Side-chain changes in a nanobody against a DUF6881 protein

The starting design was a 123-residue nanobody that had no well-defined position on its target, a DUF6881 domain-containing protein from Oscillospiraceae. All structures and outcomes described here were predicted by computer, and none was tested in the laboratory.

Target sequence: MMDYVLTEWDHDLDDEPYLVYSELDESRMEIRKVEFFRNGICFSYGAERGNEGALSSVPFPEDLRKITGEAGECRAKAVSRQLFQEIWNQAQERPDGFMGMFF

Starting nanobody sequence: DVQLVESGGGLVQPGGSLRLSCAASGRTDNVYLMGWFRQAPGKEREFIGAINLILDSTYYALSEYGRFTISRDNSKNTLYLQMNSLRPEDTAVYYCAAARLPGFLPPEFYNYWGQGTLVTVSS

Predicted complex (target, then binder):
């Protein structure tokens, strides 16, 4: 059974993602990811969309409260598979070398 | 479905404050983002800010940072916009909006919209 996690990063940067949706396999390894930027642009990674090197190389903790960052700059909560899939369907592969223009 | 009703608009002097409310009703259990927009005459609809209902995190347009505050009352299913230090250029119709997909802040991703409440800032 796959788990789905929404992680929020507390920063004001336009060129870094602030929300990250993750799909985890049974070993809690990230197998798909969608990154959101504050301007609404989002990029997806994993599966048929490639770029697996951007996926986490370590498993997620079972206790999501442990996802805090070094200074408490992030936090995480579980989300449903249905919500993740809707986000996945809206997201696109990362364009080459460009953060993207607002659409 | 989901119905949104804004209230609290009116006439206010420059430098004043105003608190807008947005009452949400209907099938709100699959709404994950709520936001405030405004539209001045002859201008495009402008994003003010939003709240992510999964995380209770708020996001603001950079130009309005510090003057406007979004909050909510879960027991009343109500979203608020507190506006301080109002200026004549804040005159607009203010809209509440809700979305089924959190994280998409541009207006085209909001599924439900209120009818708007007029705020006029004039001496």
């Amino acid at each position: 059974m796959m788990d789905y996690v929404l992680t929020e990063w507390d920063h004001d940067l336009d060129d870094e993602p602030y929300l990250v949706y993750s799909e985890l396999d049974e070993s809690r390894m990230e197998i798909r990811k969608v990154e959101f930027f504050r301007n609404g642009i989002c990029f997806s990674y994993g599966a048929e969309r490639g770029n697996e090197g951007a996926l986490s190389s370590v498993p997620f903790p079972e206790d999501l409260r442990k996802i805090t960052g070094e200074a408490g700059e992030c936090r995480a909560k579980a989300v449903s598979r249905q919500l993740f899939q809707e986000i996945w369907n809206q997201a696109q592969e990362r364009p080459d070398g460009f953060m993207g223009m607002f659409f | 479905d989901v119905q949104l009703v804004e209230s609290g608009g009116g006439l206010v002097q420059p430098g004043g404050s105003l608190r807008l409310s947005c009452a949400a009703s209907g099938r709100t259990d699959n709404v994950y983002l709520m936001g405030w927009f405004r539209q001045a005459p002859g201008k495009e609809r402008e994003f003010i800010g939003a709240i992510n209902l999964i995380l209770d995190s708020t996001y603001y347009a950079l130009s309005e940072y510090g003057r406007f505050t979004i909050s909510r009352d879960n027991s009343k299913n109500t979203l608020y916009l507190q506006m301080n230090s109002l200026r004549p250029e804040d005159t607009a119709v203010y809209y509440c909006a809700a979305a089924r997909l959190p994280g998409f802040l541009p207006p085209e991703f909001y599924n439900y919209w209120g009818q708007g409440t007029l705020v006029t800032v004039s001496s």

Residues are numbered sequentially along each chain, without an antibody numbering scheme, and CDR1, CDR2 and CDR3 are the nanobody's variable loops. Each change was made to the current lead, the best design up to that point.

The first trial, S57I, replaced a small polar side chain in CDR2 with a branched hydrocarbon. With the starting placement uncertain, Ser57 had no identifiable partners. Computed binding went down. The variant's position was also uncertain, so no contact could account for the decline.

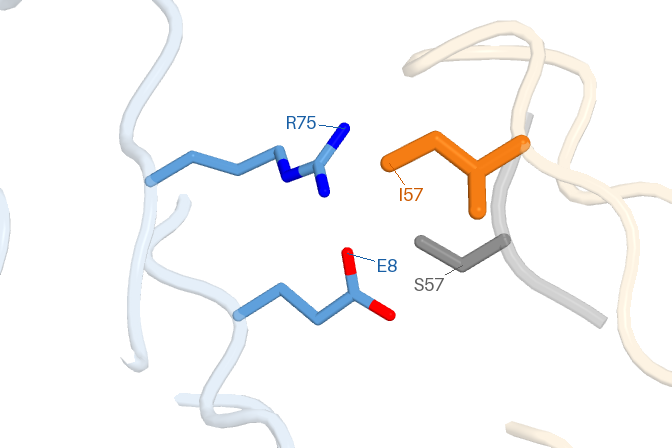
The S57I change near target Glu8 and Arg75, with the old side chain in gray, the new one in orange and target residues in blue. Dashes in these pictures mark polar contacts in a single prediction; the text follows the consensus of the predictions, so the two can differ.

Next, P102W put a large aromatic side chain in CDR3 in place of Pro102, whose contacts were likewise unknown. The result was a predicted loss, again without a settled complex. Proline restricts the backbone, and removing it may have loosened the loop.

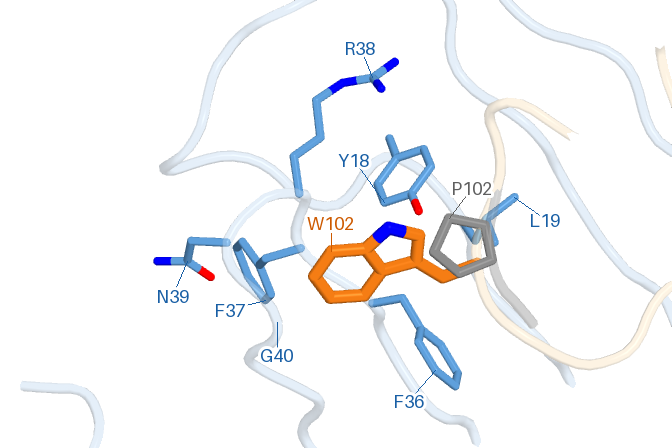
P102W, shown with target residues including Tyr18, Phe36 and Arg38.

G103K gave the neighboring Gly103, also without assigned partners, a long, positively charged side chain. This was predicted to be damaging. No reliable arrangement emerged to show whether size, charge or backbone shape was responsible.

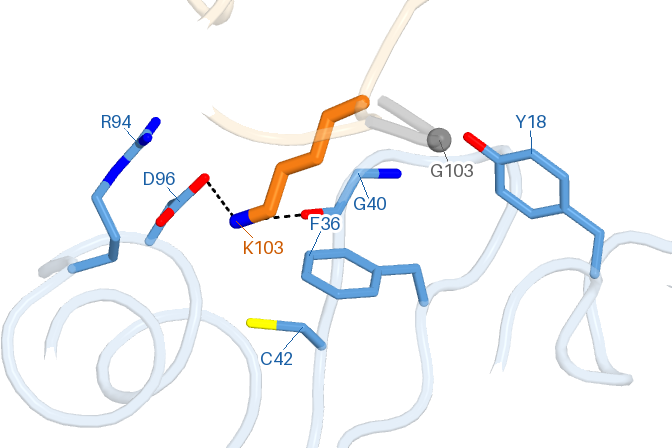
G103K, shown with target residues including Tyr18, Phe36 and Arg94.

In CDR1, Y32I exchanged an aromatic residue of undetermined contacts for a smaller aliphatic one. Computed binding fell, and the starting design remained the current lead. The variant could not be placed with confidence, leaving the cause open.

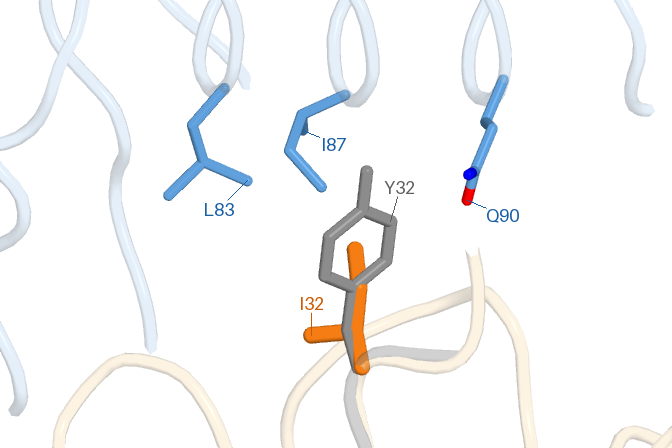
Y32I beside target Leu83, Ile87 and Gln90.

F104S replaced the phenyl ring of CDR3 residue Phe104, whose surroundings were unresolved, with a small hydroxyl group. It brought a predicted gain, and the variant became the current lead. The nanobody now took a definite position, with Ser104 lightly brushing target Tyr18, Phe36 and Gly40. Such faint contact suggests that the benefit came from removing bulk that had kept the loop from settling against the target's strands.

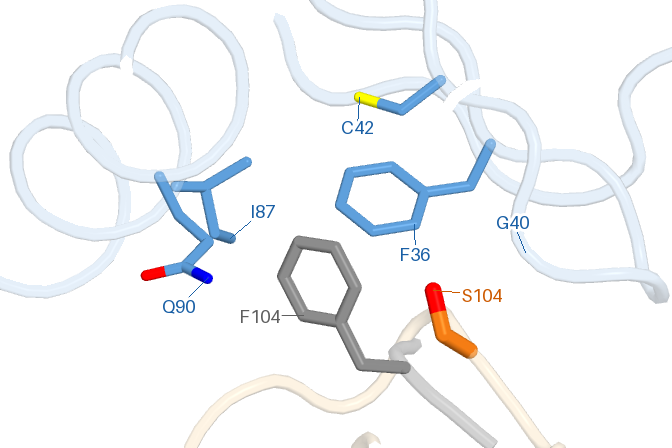
F104S among target residues including Phe36, Gly40 and Ile87.

With Ser104 carried forward, L55Q introduced a polar amide into CDR2. Leu55 had rested against target Leu6, Glu8 and Lys77 and made a backbone hydrogen bond to target Arg75. The modelled interface deteriorated sharply, and the nanobody no longer had a clear position. Leucine probably suited this patch because even glutamate and lysine have hydrocarbon stems, which can form a nonpolar surface together with a nearby leucine.

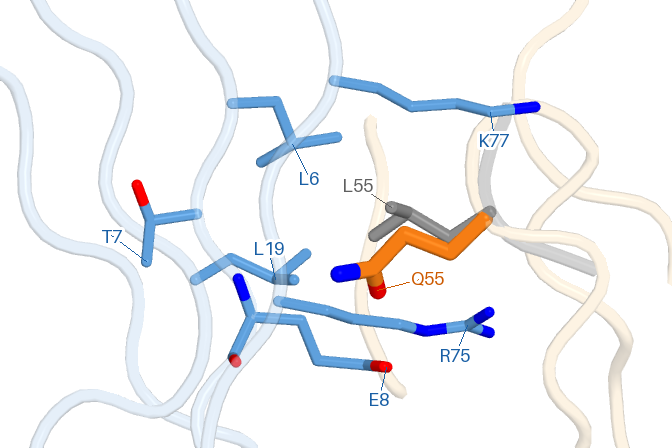
L55Q, shown with target residues including Leu6, Glu8 and Lys77.

I54L moved the branch point of a CDR2 side chain without altering its volume. Ile54 had packed against target Leu6 and Val79, with a backbone hydrogen bond to target Lys77. Computed binding went down. Leu54 kept the hydrogen bond but leaned on target Leu83 instead of the earlier pair. Shape evidently mattered here as well as hydrophobic character.

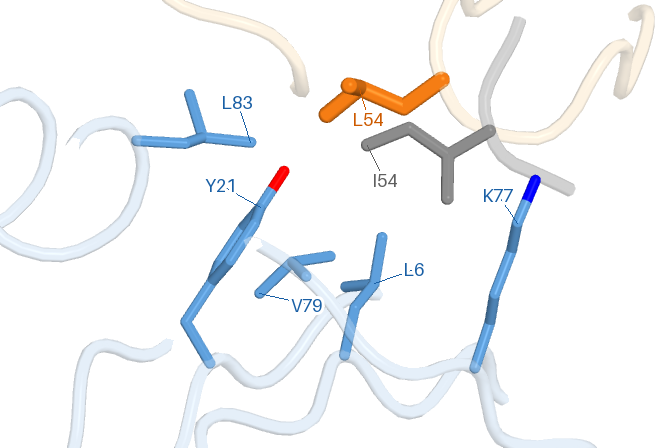
I54L near target Leu6, Lys77, Val79 and Leu83.

S104N placed a somewhat larger polar group where Ser104 had grazed target Tyr18, Phe36 and Gly40. A large predicted loss followed, and the complex became ill-defined. Since both nonpolar phenylalanine and polar asparagine fared worse than serine, small size was the likeliest requirement at this position.

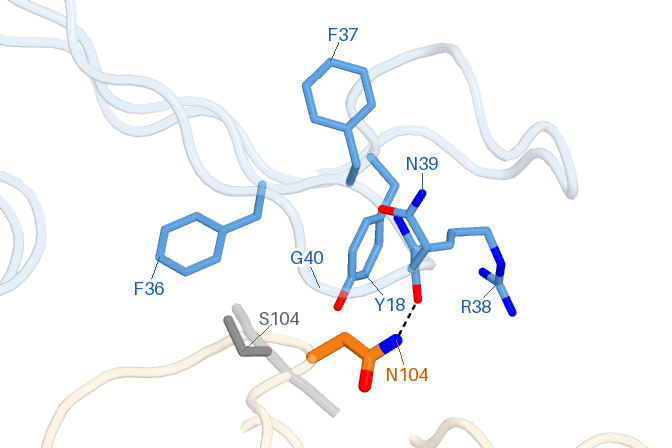
S104N beside target Tyr18 and the stretch from Phe36 to Gly40.

Further along CDR3, F109M substituted a flexible chain for the ring of Phe109, which had lain against target Gly40. The change was predicted to be severely damaging, leaving no dependable placement. Glycine exposes the backbone around it, and a flat ring may have covered that surface better than methionine could.

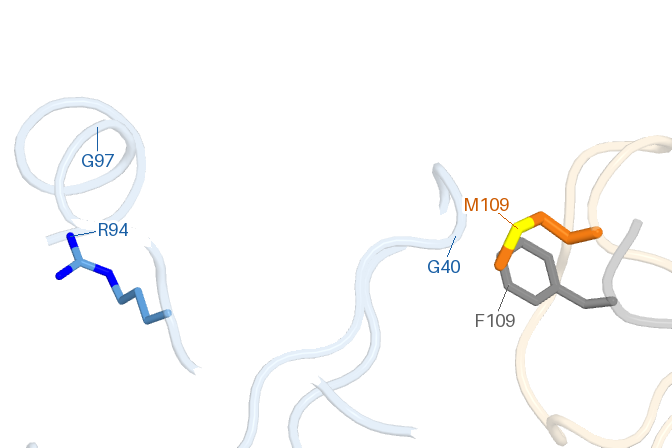
F109M with target Gly40, Arg94 and Gly97.

S57I was then tried on the Ser104 lead, in which Ser57 formed hydrogen bonds with target Glu8 and Arg75. Computed binding dropped steeply, and the nanobody lost its defined position. Isoleucine has no hydroxyl to offer these charged groups, and it may also have crowded them.

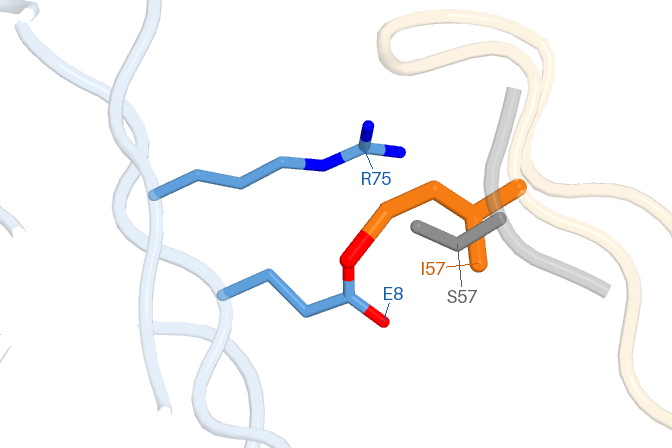
S57I in the Ser104 background, with target Glu8 and Arg75.

G103A added only a methyl group to Gly103, whose backbone had made a hydrogen bond to target Tyr18. The predicted loss was large, and no contacts could be assigned with confidence. The loop may have needed a backbone conformation that favors glycine, or passed too close to the target for any side chain. Either explanation would also fit the earlier lysine result.

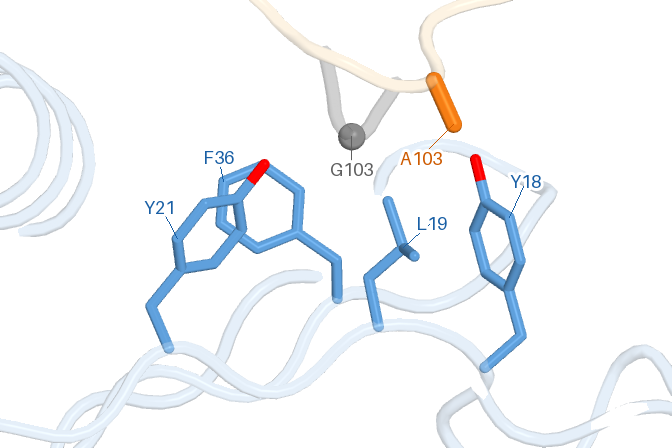
G103A with target Tyr18, Leu19, Tyr21 and Phe36.

S57D put a negative charge where the serine had bonded to target Glu8 and Arg75. The modelled interface deteriorated badly, with no settled arrangement remaining. Aspartate could in principle pair with the arginine, but repulsion from the glutamate probably outweighed that attraction.

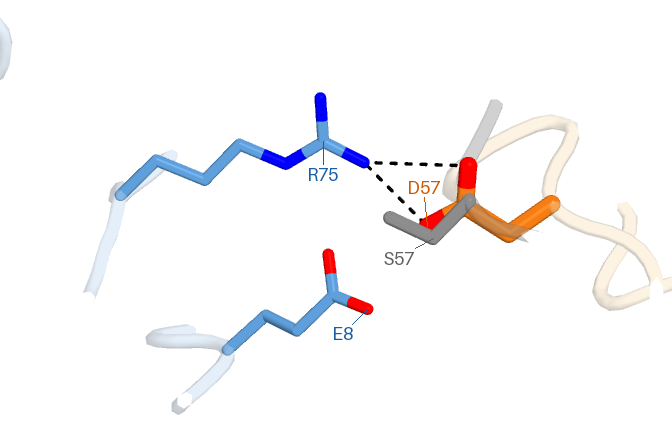
S57D beside target Glu8 and Arg75.

In CDR1, N30T exchanged one polar residue for another at Asn30, which had no persistent contact with the target. The change was predicted to be tolerated, with no clear advantage, so the current lead stayed. Thr30 found no steady partner either, consistent with a position outside the working interface.

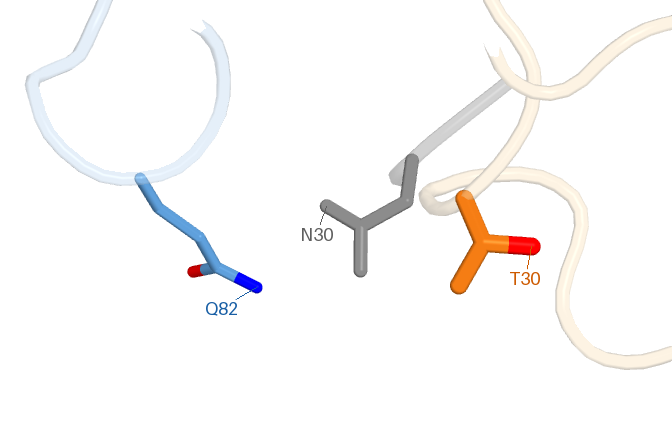
N30T, shown with target Gln82.

G103I introduced a bulky, branched side chain at the glycine whose backbone bonded to target Tyr18. Computed binding fell a long way, and the placement became uncertain. Lysine, alanine and isoleucine differ widely in size and polarity, so their shared drawback was probably having a side chain at all.

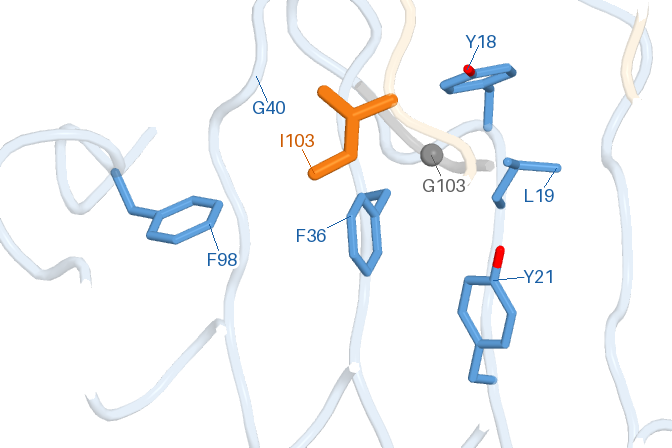
G103I among target residues including Tyr18, Tyr21 and Phe36.

N30D turned the amide of Asn30, still without a regular target partner, into a carboxylate. Computed binding was essentially unchanged, and asparagine was retained. Asp30 also made no lasting contact, which likely explains why the added charge mattered so little.

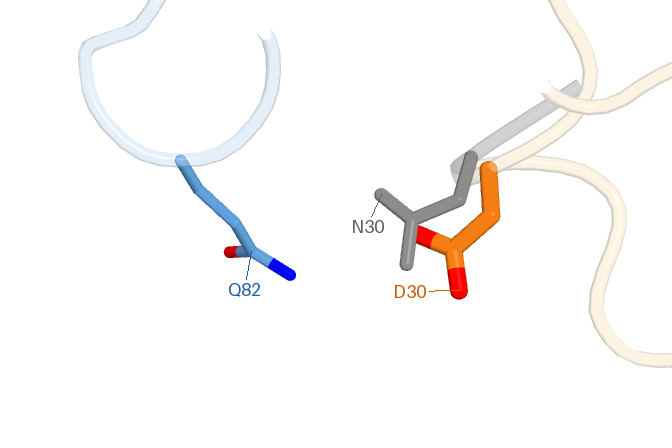
N30D, shown with target Gln82.

N111D made the same chemical exchange in CDR3, where Asn111 likewise had no steady contact with the target. The modelled interface improved greatly, and this variant became the current lead. Asp111 itself gained no target partner, but other contacts shifted. Nanobody Tyr59 now packed against target Glu8, and nanobody Ser104 formed a hydrogen bond to the backbone of target Phe37. Nanobody Leu101 gained contact with target Leu83 while giving up target Gln90. The aspartate may have altered the conformation or electrostatics of CDR3, although the contacts do not reveal how.

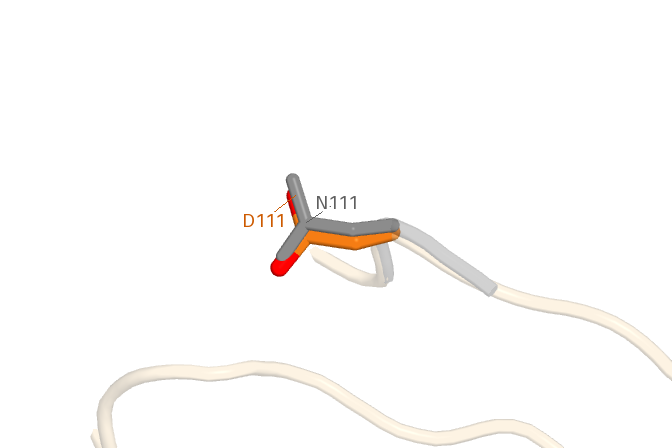
The N111D change, with no target residue near enough to be drawn.

On the lead carrying Ser104 and Asp111, R100K replaced one positive side chain with another. Arg100 in CDR3 had formed a salt bridge with Glu86 on a target helix. The outcome was a large predicted loss. Lys100 held no steady contact, and nanobody Phe109 also lost its packing against target Arg94. Charge alone was apparently insufficient, perhaps because arginine reaches farther and its guanidinium group can engage both oxygens of a carboxylate.

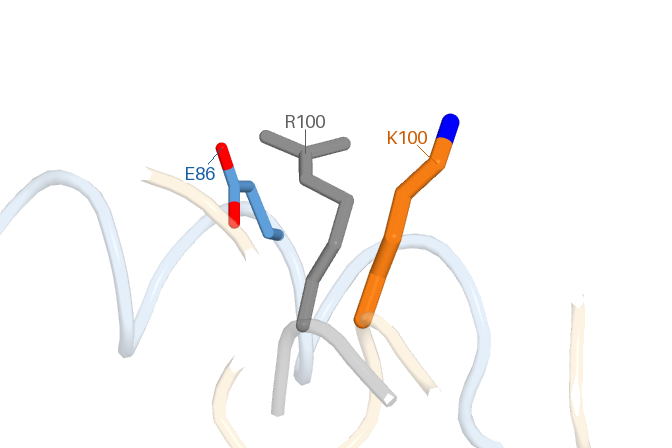
R100K beside target Glu86.

S57K brought a long, positive side chain to the site of the serine's hydrogen bonds with target Glu8 and Arg75. It was predicted to be highly damaging, and the nanobody could no longer be placed reliably. Lysine might attract the glutamate but would repel the arginine, the reverse of aspartate's difficulty. Together with the isoleucine results, this pointed to a need for a small, neutral group able both to donate and to accept hydrogen bonds.

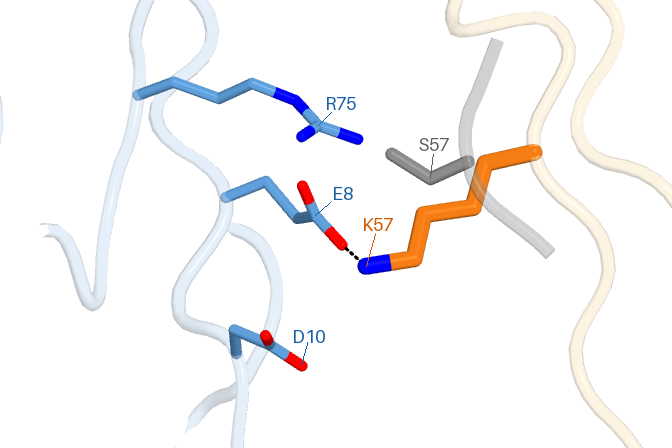
S57K near target Glu8, Asp10 and Arg75.

L105P placed a proline in CDR3. Leu105 had nestled against target Tyr18 and Arg38 and shared a hydrogen bond between its backbone and that of the arginine. Computed binding went down markedly, and no well-defined complex remained. Proline lacks a backbone amide hydrogen, constrains the chain and has less reach than leucine, so it could have disrupted both the hydrogen bond and the packing.

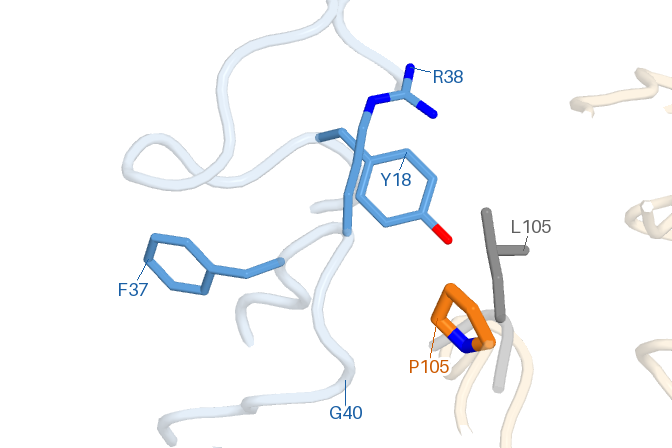
L105P with target Tyr18, Phe37, Arg38 and Gly40.

The best design of the series was F104S/N111D. Its predicted binding ranked far above that of the starting design, although confidence in its modelled interface was only moderate.

Final nanobody sequence: DVQLVESGGGLVQPGGSLRLSCAASGRTDNVYLMGWFRQAPGKEREFIGAINLILDSTYYALSEYGRFTISRDNSKNTLYLQMNSLRPEDTAVYYCAAARLPGSLPPEFYDYWGQGTLVTVSS

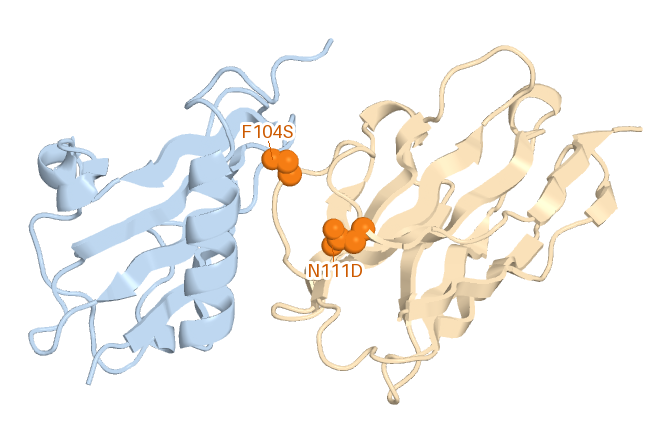
The whole final complex, with the target in pale blue, the nanobody in pale orange and the side chains of Ser104 and Asp111 as orange spheres.

Against this target, the predictions favored an interface carried mainly by CDR2 and CDR3. In CDR2 they favored hydrophobic side chains of the proper shape, with Ile54 against target Leu6 and Val79, and Leu55 against target Leu6 and Glu8. Beside these, the small, neutral Ser57 bridged target Glu8 and Arg75, while nanobody Tyr59 also bonded to the glutamate.

In CDR3 the predictions favored Arg100 for the salt bridge to target Glu86, with the nonpolar Leu101 lying on the same helix. The compact run of Pro102, Gly103 and Ser104 supplied hydrogen bonds to the target's strands. Beyond it, Leu105 packed against target Tyr18 and Arg38, and the aromatic Phe109 against target Gly40 and Arg94. Aspartate was preferred to asparagine at nanobody position 111 despite making no steady contact, whereas position 30 accepted both polar replacements tried.

The computed results argued against any side chain at nanobody position 103, anything larger than serine at 104, charge or hydrophobic bulk at 57, a polar amide at 55 and proline at 105. They also favored keeping Tyr32 and Pro102, though each was tested only in the starting design. Even conservative exchanges, leucine for isoleucine at 54 and lysine for arginine at 100, carried a predicted cost, suggesting that this surface selects side chains by shape and reach as well as by chemical class.